Designing a minibinder for a mycobacterial HIT domain protein

A histidine on a beta strand was the landmark of this site, one of the histidine triad that gives the HIT family its name. The target was a HIT domain-containing protein from Mycobacterium, possibly a single domain of it, and the binder was a helical miniprotein of 93 residues. Every structure was modelled, and every verdict on binding came from a prediction about the interface, with nothing measured.

Target sequence: MSESCVLCRTRDGGVPLPKVYKDDLVFAIDVPPDMPFYLGPVHFLVIPNKHVPSALYLTDDDAALAGRLFAVAAKLAREKGIANTGFRLVTNAGPDANQTVFHFHLHCIGGRKLRDEC

Starting binder: GLSPEEREKLKEFLEIVLLFLMIIFEIERPPPPEELERLRREFERAARALEELERAGGPGGLTPEERERFREAVRRVRRKLRRWERERRRRRQ

Backbone model:
């Protein structure tokens, strides 16, 4: 399970992406700005160290983890200069939500006027 | 063939490109035509990298787990691109 998951491997150093944050519960990575269709100018992911497939699998025992995910997103949003202008947090669960990576990740997108909902 | 160092760099490229293509596809809106074409080109580079790694074969090539993992990622991305390309064609009418 964790060996087949690209985000678990990223956590463990198996994928050589710089982590812009890490602690005992979560880590974060930037979406590279040179990717085609880059949503930036600020787009990063906050990701639990624990392999949780999506928000559907969070339980009350994960309350500290859930809080840390949002707190780190806010911390990074301040550091990246989008706290005053605003940012959107998105996490997707299941095929109707277009989930493609089945390890929970919280998108943070900002730095420009964002479109309404989807 | 690929040297061990070239193979490792190609695996890194493949991992990273496929990850972020999948991440970008989670955002629903099809890109403008120019961006869709750039995504297609990047995906083609990733698909070619996988073919090259599979051709390398043998003990220094992809493990069975790596092969299946990369194949699945390529299949997912291809399906999403094909869907967006079909949606683009319909809109031009």
């Amino acid at each position: 399970m964790s060996e087949s998951c690209v985000l678990c491997r990223t956590r463990d150093g198996g994928v050589p992406l710089p982590k812009v944050y890490k602690d005992d519960l979560v880590f974060a990575i930037d979406v590279p700005p040179d990717m085609p269709f880059y949503l930036g100018p600020v787009h990063f992911l906050v990701i639990p160290n624990k392999h949780v497939p999506s928000a559907l699998y969070l339980t009350d025992d994960d309350a500290a983890l859930a809080g840390r995910l949002f707190a780190v997103a806010a911390k990074l949003a301040r550091e990246k200069g989008i706290a005053n202008t605003g940012f959107r947090l998105v996490t997707n669960a299941g095929p109707d939500a277009n989930q493609t990576v089945f390890h929970f990740h919280l998108h943070c997108i900002g730095g420009r006027k964002l479109r309404d909902e989807c | 063939g690929l040297s061990p160092e070239e193979r490792e760099k190609l695996k890194e490229f493949l991992e990273i490109v496929l990850l972020f293509l999948m991440i970008i596809f989670e955002i629903e809106r099809p890109p403008p035509p120019e961006e869709l074409e750039r995504l297609r080109r990047e995906f083609e580079r990733a698909a070619r990298a996988l073919e090259e790694l599979e051709r390398a074969g043998g003990p220094g090539g992809l493990t069975p787990e790596e092969r299946e993992r990369f194949r699945e990622a390529v299949r997912r991305v291809r399906r999403k691109l094909r869907r967006w390309e079909r949606e683009r064609r319909r809109r031009r009418q």

The binder's first helix lay across the site, placing its E26 beside target histidines H105 and H107. Each step made its changes on the baseline, meaning the best design up to that point, and was compared with it.

Step 1. L19V with E65D was predicted to be deleterious, and the baseline stood. Binder L19 had rested against target V6 and L7, whereas the shorter valine reached only V6. Binder M22 and I23 also lost contact with target T100 and H105, respectively. Aspartate at 65 kept a negative charge near target E3. Thinner hydrophobic packing was a plausible cause, although the changes were not tested separately.

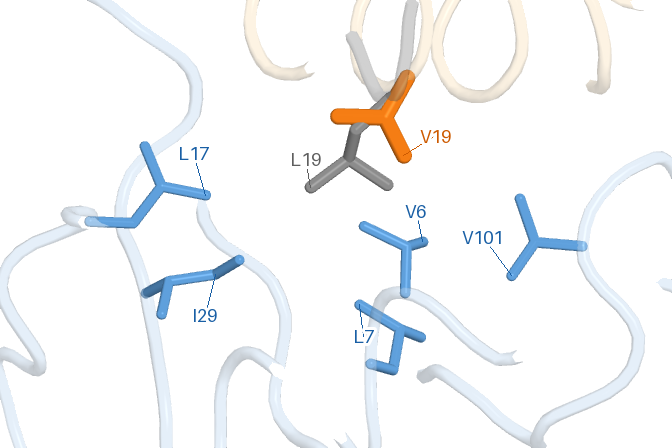
L19V near target V6 and L7, with the old side chain gray, the new one orange and target residues blue. Dashes in these pictures mark polar contacts in a single prediction; some don't hold up in repeat predictions, and the text doesn't count them.

Step 2. With F25H and E26Q, predicted affinity fell sharply, and both were discarded. Binder F25 had only grazed target N98. E26, however, had hydrogen bonded to the side chains of target T100, H105 and H107 and to the backbone of T100 and V101. Glutamine removes the charge and turns an acceptor oxygen into a donor group, which may have upset this network. The variant could not be placed reliably, so its contacts were unknown.

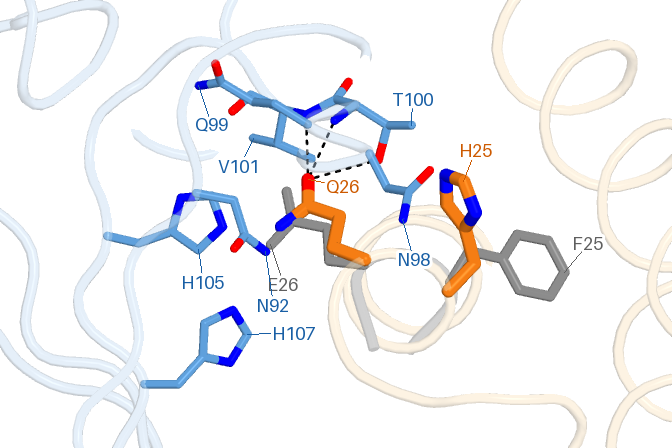
E26Q and F25H near target N98, T100, H105 and H107.

Step 3. The pair I24W and E26H was strongly disfavored by the calculation and was dropped. Binder I24 had lain against target F37, and E26 had occupied the polar pocket. Again no trustworthy binding arrangement emerged. A histidine ring seemed a poor substitute for a carboxylate among so many hydrogen-bond donors, but the bulk of tryptophan could also have contributed.

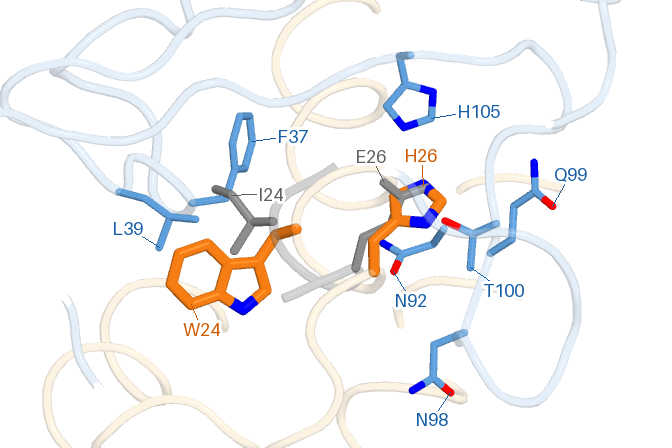
E26H and I24W near target F37, T100 and H105.

Step 4. I27V and R69F were predicted to be beneficial and entered the baseline. Binder I27 had touched target L39; valine kept that contact and added target V90, H107 and I109. Binder R69 had sat against target S4 and near the like-charged R9, while phenylalanine packed against V6. Binder I24 also gained target V31. Closer seating of the helix, relief of repulsion, or both could have accounted for the gain.

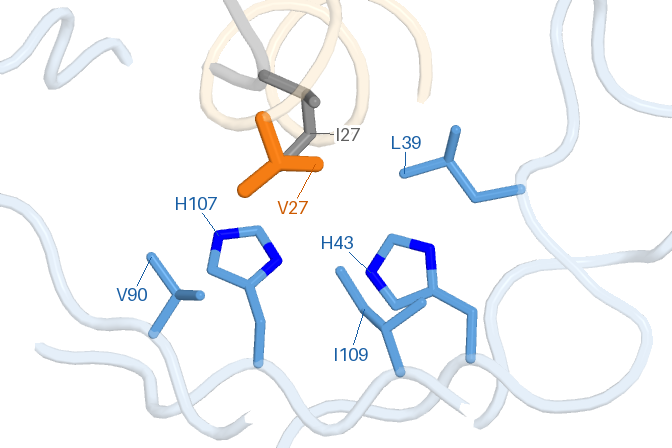
I27V among target L39, V90, H107 and I109.

Step 5. E26T, L39F and E68D together brought a large fall in predicted affinity, so none was kept. Binder T26 hydrogen bonded to target N92 and touched N98, but lost the bonds to T100, V101 and the histidines, presumably because it was too short. Phenylalanine at binder position 39 met target P36 and F37, as leucine had, and position 68 lost only a glancing contact. The vacated polar pocket was the likeliest cause.

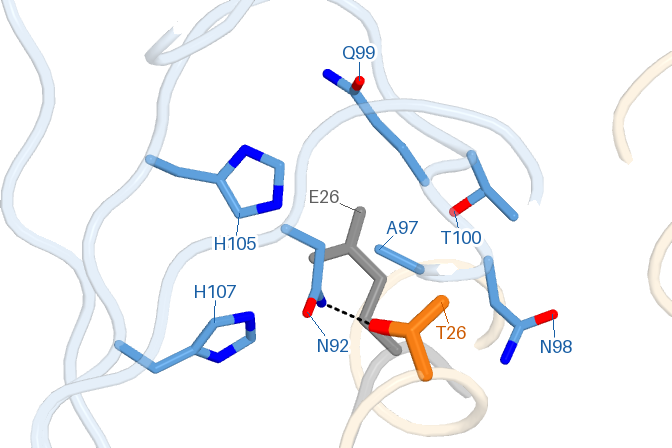
E26T near target N92, N98, T100, H105 and H107.

Step 6. The calculation favored M22L, I23L and E65A, and all three were carried forward. Binder L22 preserved methionine's packing against target T100 and V101 and its backbone hydrogen bond to T100. L23 added target H107 to the L45, V101 and H105 that isoleucine had touched, perhaps because leucine branches farther from the backbone. Alanine at 65 removed a negative charge beside target E3. Their individual contributions remained unresolved.

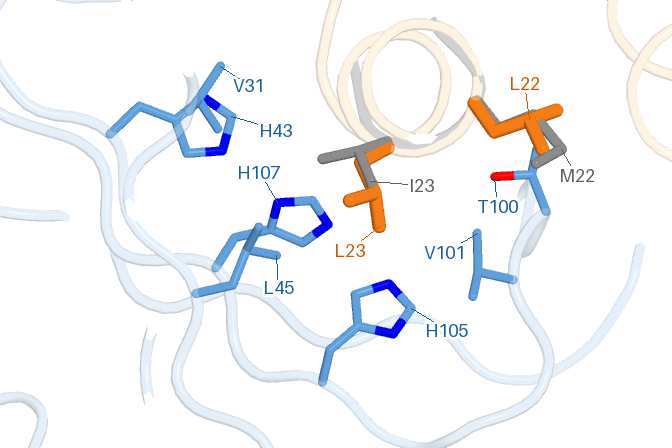
I23L and M22L near target L45, T100, V101, H105 and H107.

Step 7. F20I with V27Y was predicted to be strongly deleterious, leaving the baseline in place. Binder I20 retained target V31, P32 and M35 but lost phenylalanine's contacts with L17, I29 and D30. Y27 touched target H43 and I109, giving up L39, V90 and H107, and binder L23 lost H107 too. Isoleucine may have lacked reach, while tyrosine may have been too large for the space valine had filled.

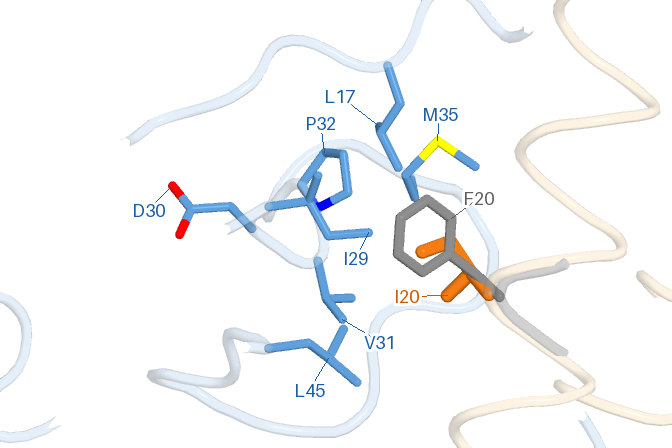
F20I beside target L17, I29, V31, P32 and M35.

Step 8. Predicted affinity rose with F20M and R76V, which joined the baseline. Binder M20 lost target I29 and D30, as isoleucine had, but kept L17 along with V31, P32 and M35. A long, flexible side chain may therefore have suited this hydrophobic patch. Position 76 exchanged target F102 for T100, and binder I24 and E28 picked up target Y38, the latter through a hydrogen bond. Neither change could be credited alone.

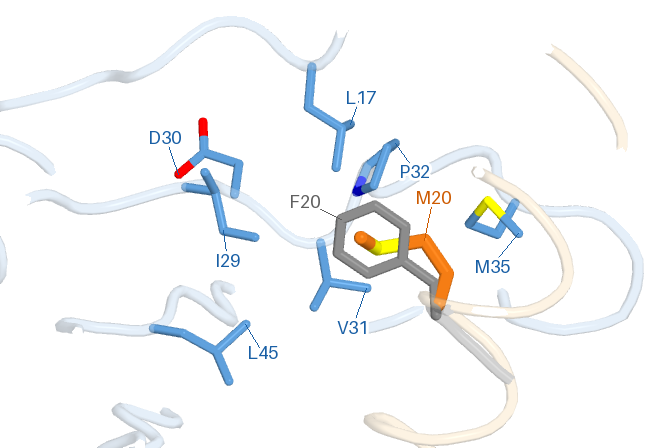
F20M beside target L17, V31, P32 and M35.

Step 9. P4R, I24F and E35M were disfavored by the calculation and set aside. Binder position 24 moved from target V31 and Y38 to F37 and L39, where the new M35 of the binder also settled. Binder E28 lost its hydrogen bond to target Y38, and E26 no longer packed against H105. Position 4 made no lasting contact in either form. These offsetting shifts did not identify a cause.

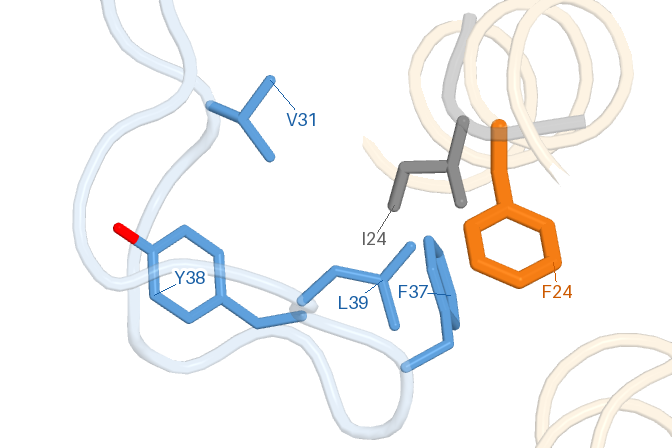
I24F near target V31, F37, Y38 and L39.

Step 10. E8R and T63S were predicted to be neutral, so the baseline was retained. Neither binder position engaged the target steadily, before or after. Even a charge reversal apparently mattered little this far from the contact surface.

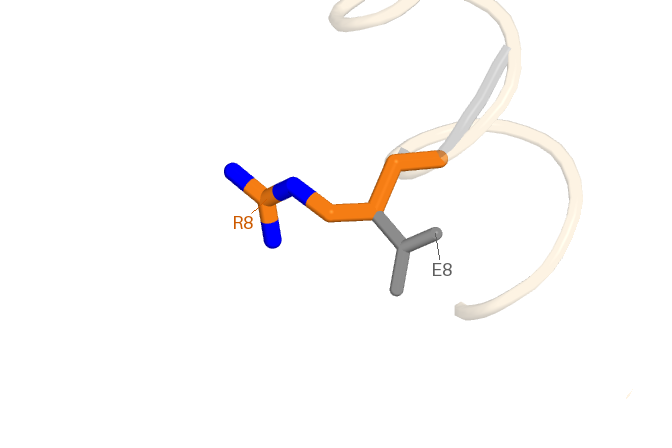
E8R, with no target residue near enough to be drawn.

Step 11. With I24F and E72R, predicted affinity was essentially unchanged, and neither was adopted. Binder F24 again traded target V31 and Y38 for F37 and L39, and binder E28 lost Y38. R72 hydrogen bonded to the backbone of target T100 and touched F102, where glutamate had made no steady contact. Gains and losses may have cancelled, or each may have been small.

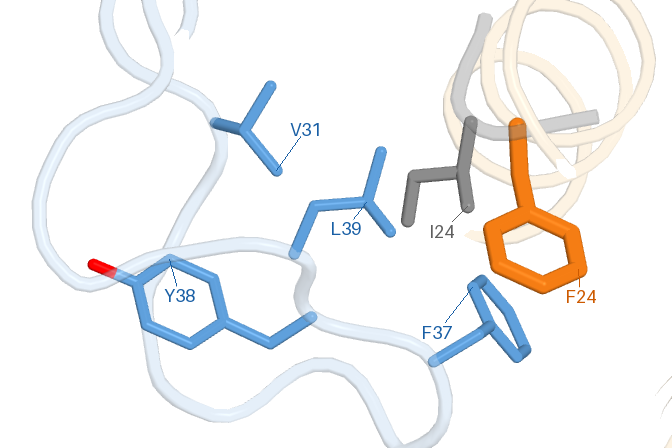
I24F among target V31, F37, Y38 and L39.

Step 12. E12A, I24F and R29S made no clear difference to the prediction and were not retained. Alanine at binder position 12 still touched target P16, and F24 made the same exchange as before. Binder R29 had formed a salt bridge with target E117 while lying near the positive R115; serine instead hydrogen bonded to R115. Removing an attraction and a repulsion together may have been an even trade.

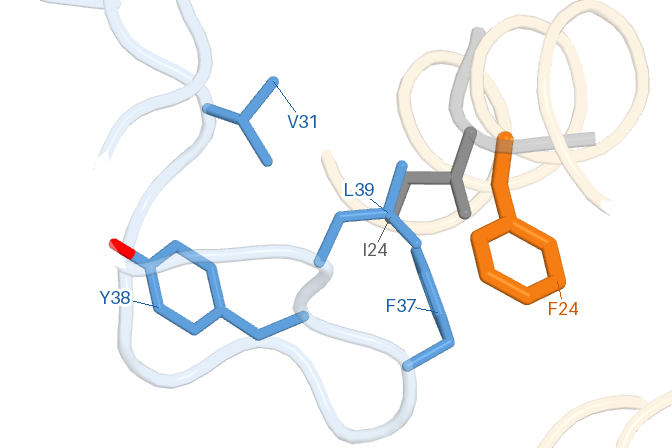
I24F shown with target V31, F37, Y38 and L39.

Step 13. Predicted affinity dropped steeply with I24T, E26R and A65V, and the baseline stayed. Binder R26 lost the hydrogen bonds to target T100, V101, H105 and H107, instead touching target L39 and bonding to N98 through backbone. T24 kept target V31 and bonded to the backbone of P36, while position 65 shifted from target S4 to R9. A long, positive donor in place of a carboxylate was the most plausible problem.

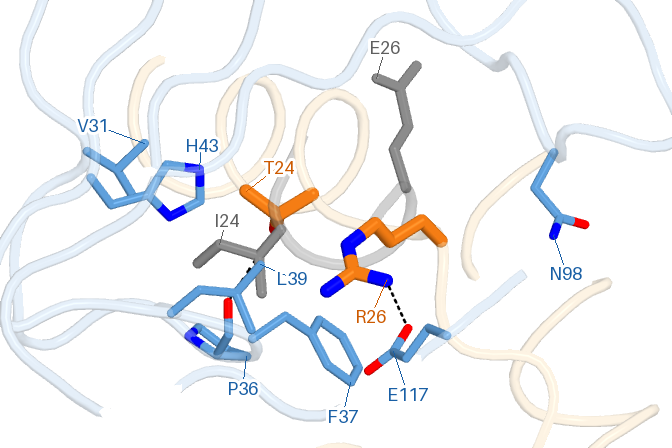
E26R and I24T near target V31, P36, L39 and N98.

Step 14. L22M, R29S and L39A were predicted to be highly deleterious and were discarded. Binder M22 kept leucine's contacts with target T100 and V101, S29 behaved as in step 12, and A39 still touched target F37. Contact with target Y38 was lost, but that had also happened in neutral steps. The contacts thus explained little. One possibility was that alanine left the binder's second helix poorly packed.

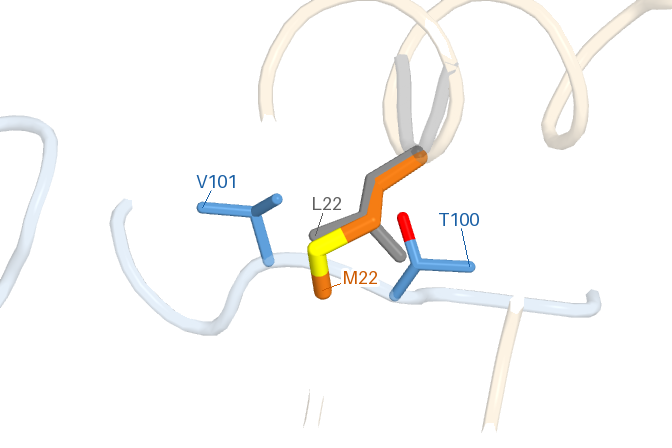
L22M beside target T100 and V101.

Step 15. The calculation strongly disfavored L22V, E26Q and E66G, so none went forward. Binder Q26 still hydrogen bonded to target T100, H105 and H107, but lost the bond to the V101 backbone and glutamate's close packing. V22 only brushed target T100 and V101, without leucine's backbone bond. Position 66 remained marginal to the interface, though glycine can destabilize a helix. As in step 2, the missing charge was a suspect, with the other changes possibly adding to the loss.

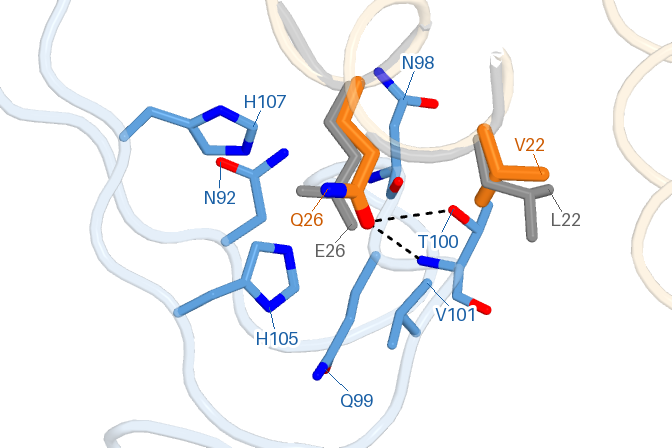
E26Q and L22V near target T100, V101, H105 and H107.

Step 16. V27I, E28R and K80A lowered predicted affinity and were not kept. Binder I27 retained valine's contacts with target V90, H107 and I109 and added L39, while position 80 lost only faint contacts. Binder E28 had bonded to target Y38 and formed a salt bridge with R112; arginine gave up both to lie against target F37 and L39. Binder R29 also lost its bridge to target E117. Poorer charge pairing was a reasonable explanation.

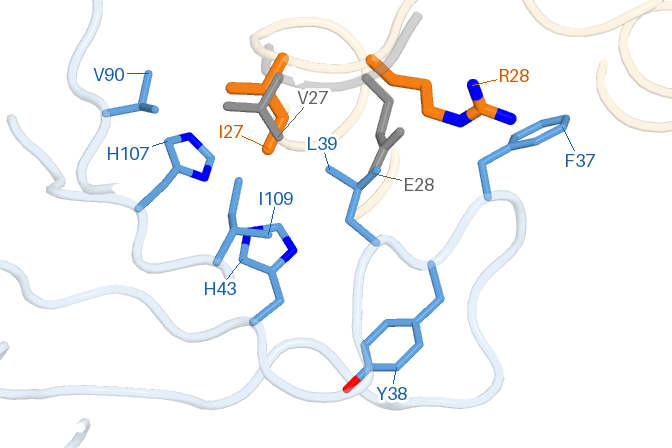
V27I and E28R near target F37, Y38, L39, V90 and I109.

Step 17. R29S with E72R was neutral in the calculation, and the baseline held. Binder S29 touched target R115 without the salt bridge to E117, and R72 again bonded to the backbone of target T100. As in step 11, that new bond brought no net predicted gain.

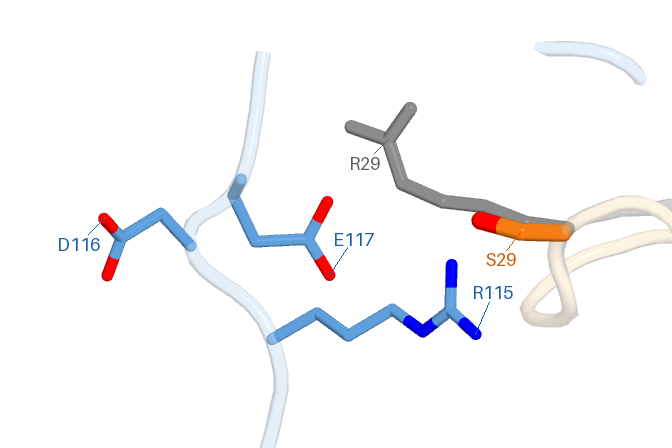
R29S beside target R115, D116 and E117.

Step 18. A large loss of predicted affinity followed E12G, L39F and F69L, and all were dropped. Binder G12 only skimmed target P16, and L69 lost phenylalanine's packing against target V6. Binder F39 kept target F37 and added P36. Lost hydrophobic contact, a glycine within the first helix, or crowding at binder position 39 could each have contributed.

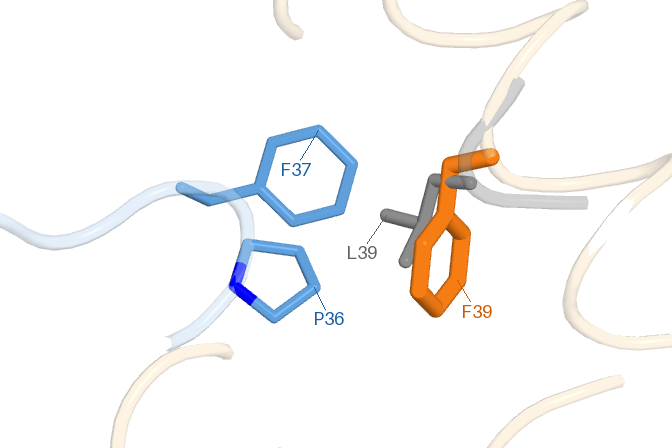
L39F of the binder beside target P36 and F37.

Step 19. I24F and R29S left predicted affinity about level and were not adopted. Binder F24 again lay against target F37 and L39 instead of V31 and Y38, and S29 scarcely met target R115. Binder E26 lost its packing against target H105 and E28 lost Y38, as in step 9. This suggested that P4R or E35M had contributed to that earlier decline.

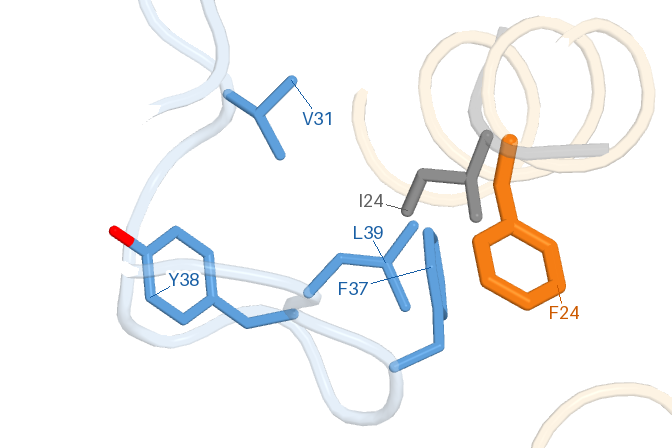
I24F next to target V31, F37, Y38 and L39.

The best design was the baseline from step 8, carrying F20M, M22L, I23L, I27V, E65A, R69F and R76V. It was predicted to bind far better than the starting design, with a confidently modelled interface.

Final binder: GLSPEEREKLKEFLEIVLLMLLLIFEVERPPPPEELERLRREFERAARALEELERAGGPGGLTPAEREFFREAVRVVRRKLRRWERERRRRRQ

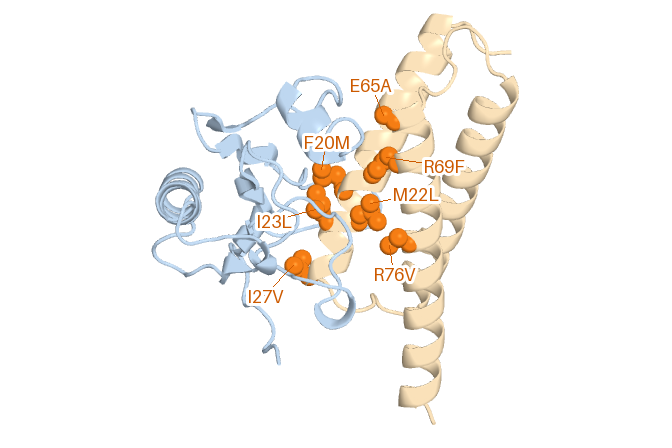
The final complex, with the target pale blue, the binder pale orange and side chains that differ from the start as orange spheres.

Above all, the predictions favored glutamate at binder position 26, bonded to target T100, V101, H105 and H107. Every design with glutamine, histidine, threonine or arginine there fared far worse, although each carried other changes. Around it, they favored hydrophobic side chains on the binder's first helix: L19 against target V6 and L7, M20 against L17 and M35, L22 against T100 and V101, L23 against L45 and the histidines, and a compact V27 against V90 and I109.

At the margins, the favored binder had an acidic E28 near target R112, leucine at 39 against target F37, and uncharged A65, F69 and V76 on its third helix. Phenylalanine at binder position 24, serine at 29 and arginine at 72 appeared tolerable, without evident benefit. Judging from combined changes, the predictions argued against shortening binder residue 19 or 22, placing isoleucine at 20 or tyrosine at 27, reversing the charge at 28, resizing 39, putting glycine in the helices and, most consistently, giving up the carboxylate at 26.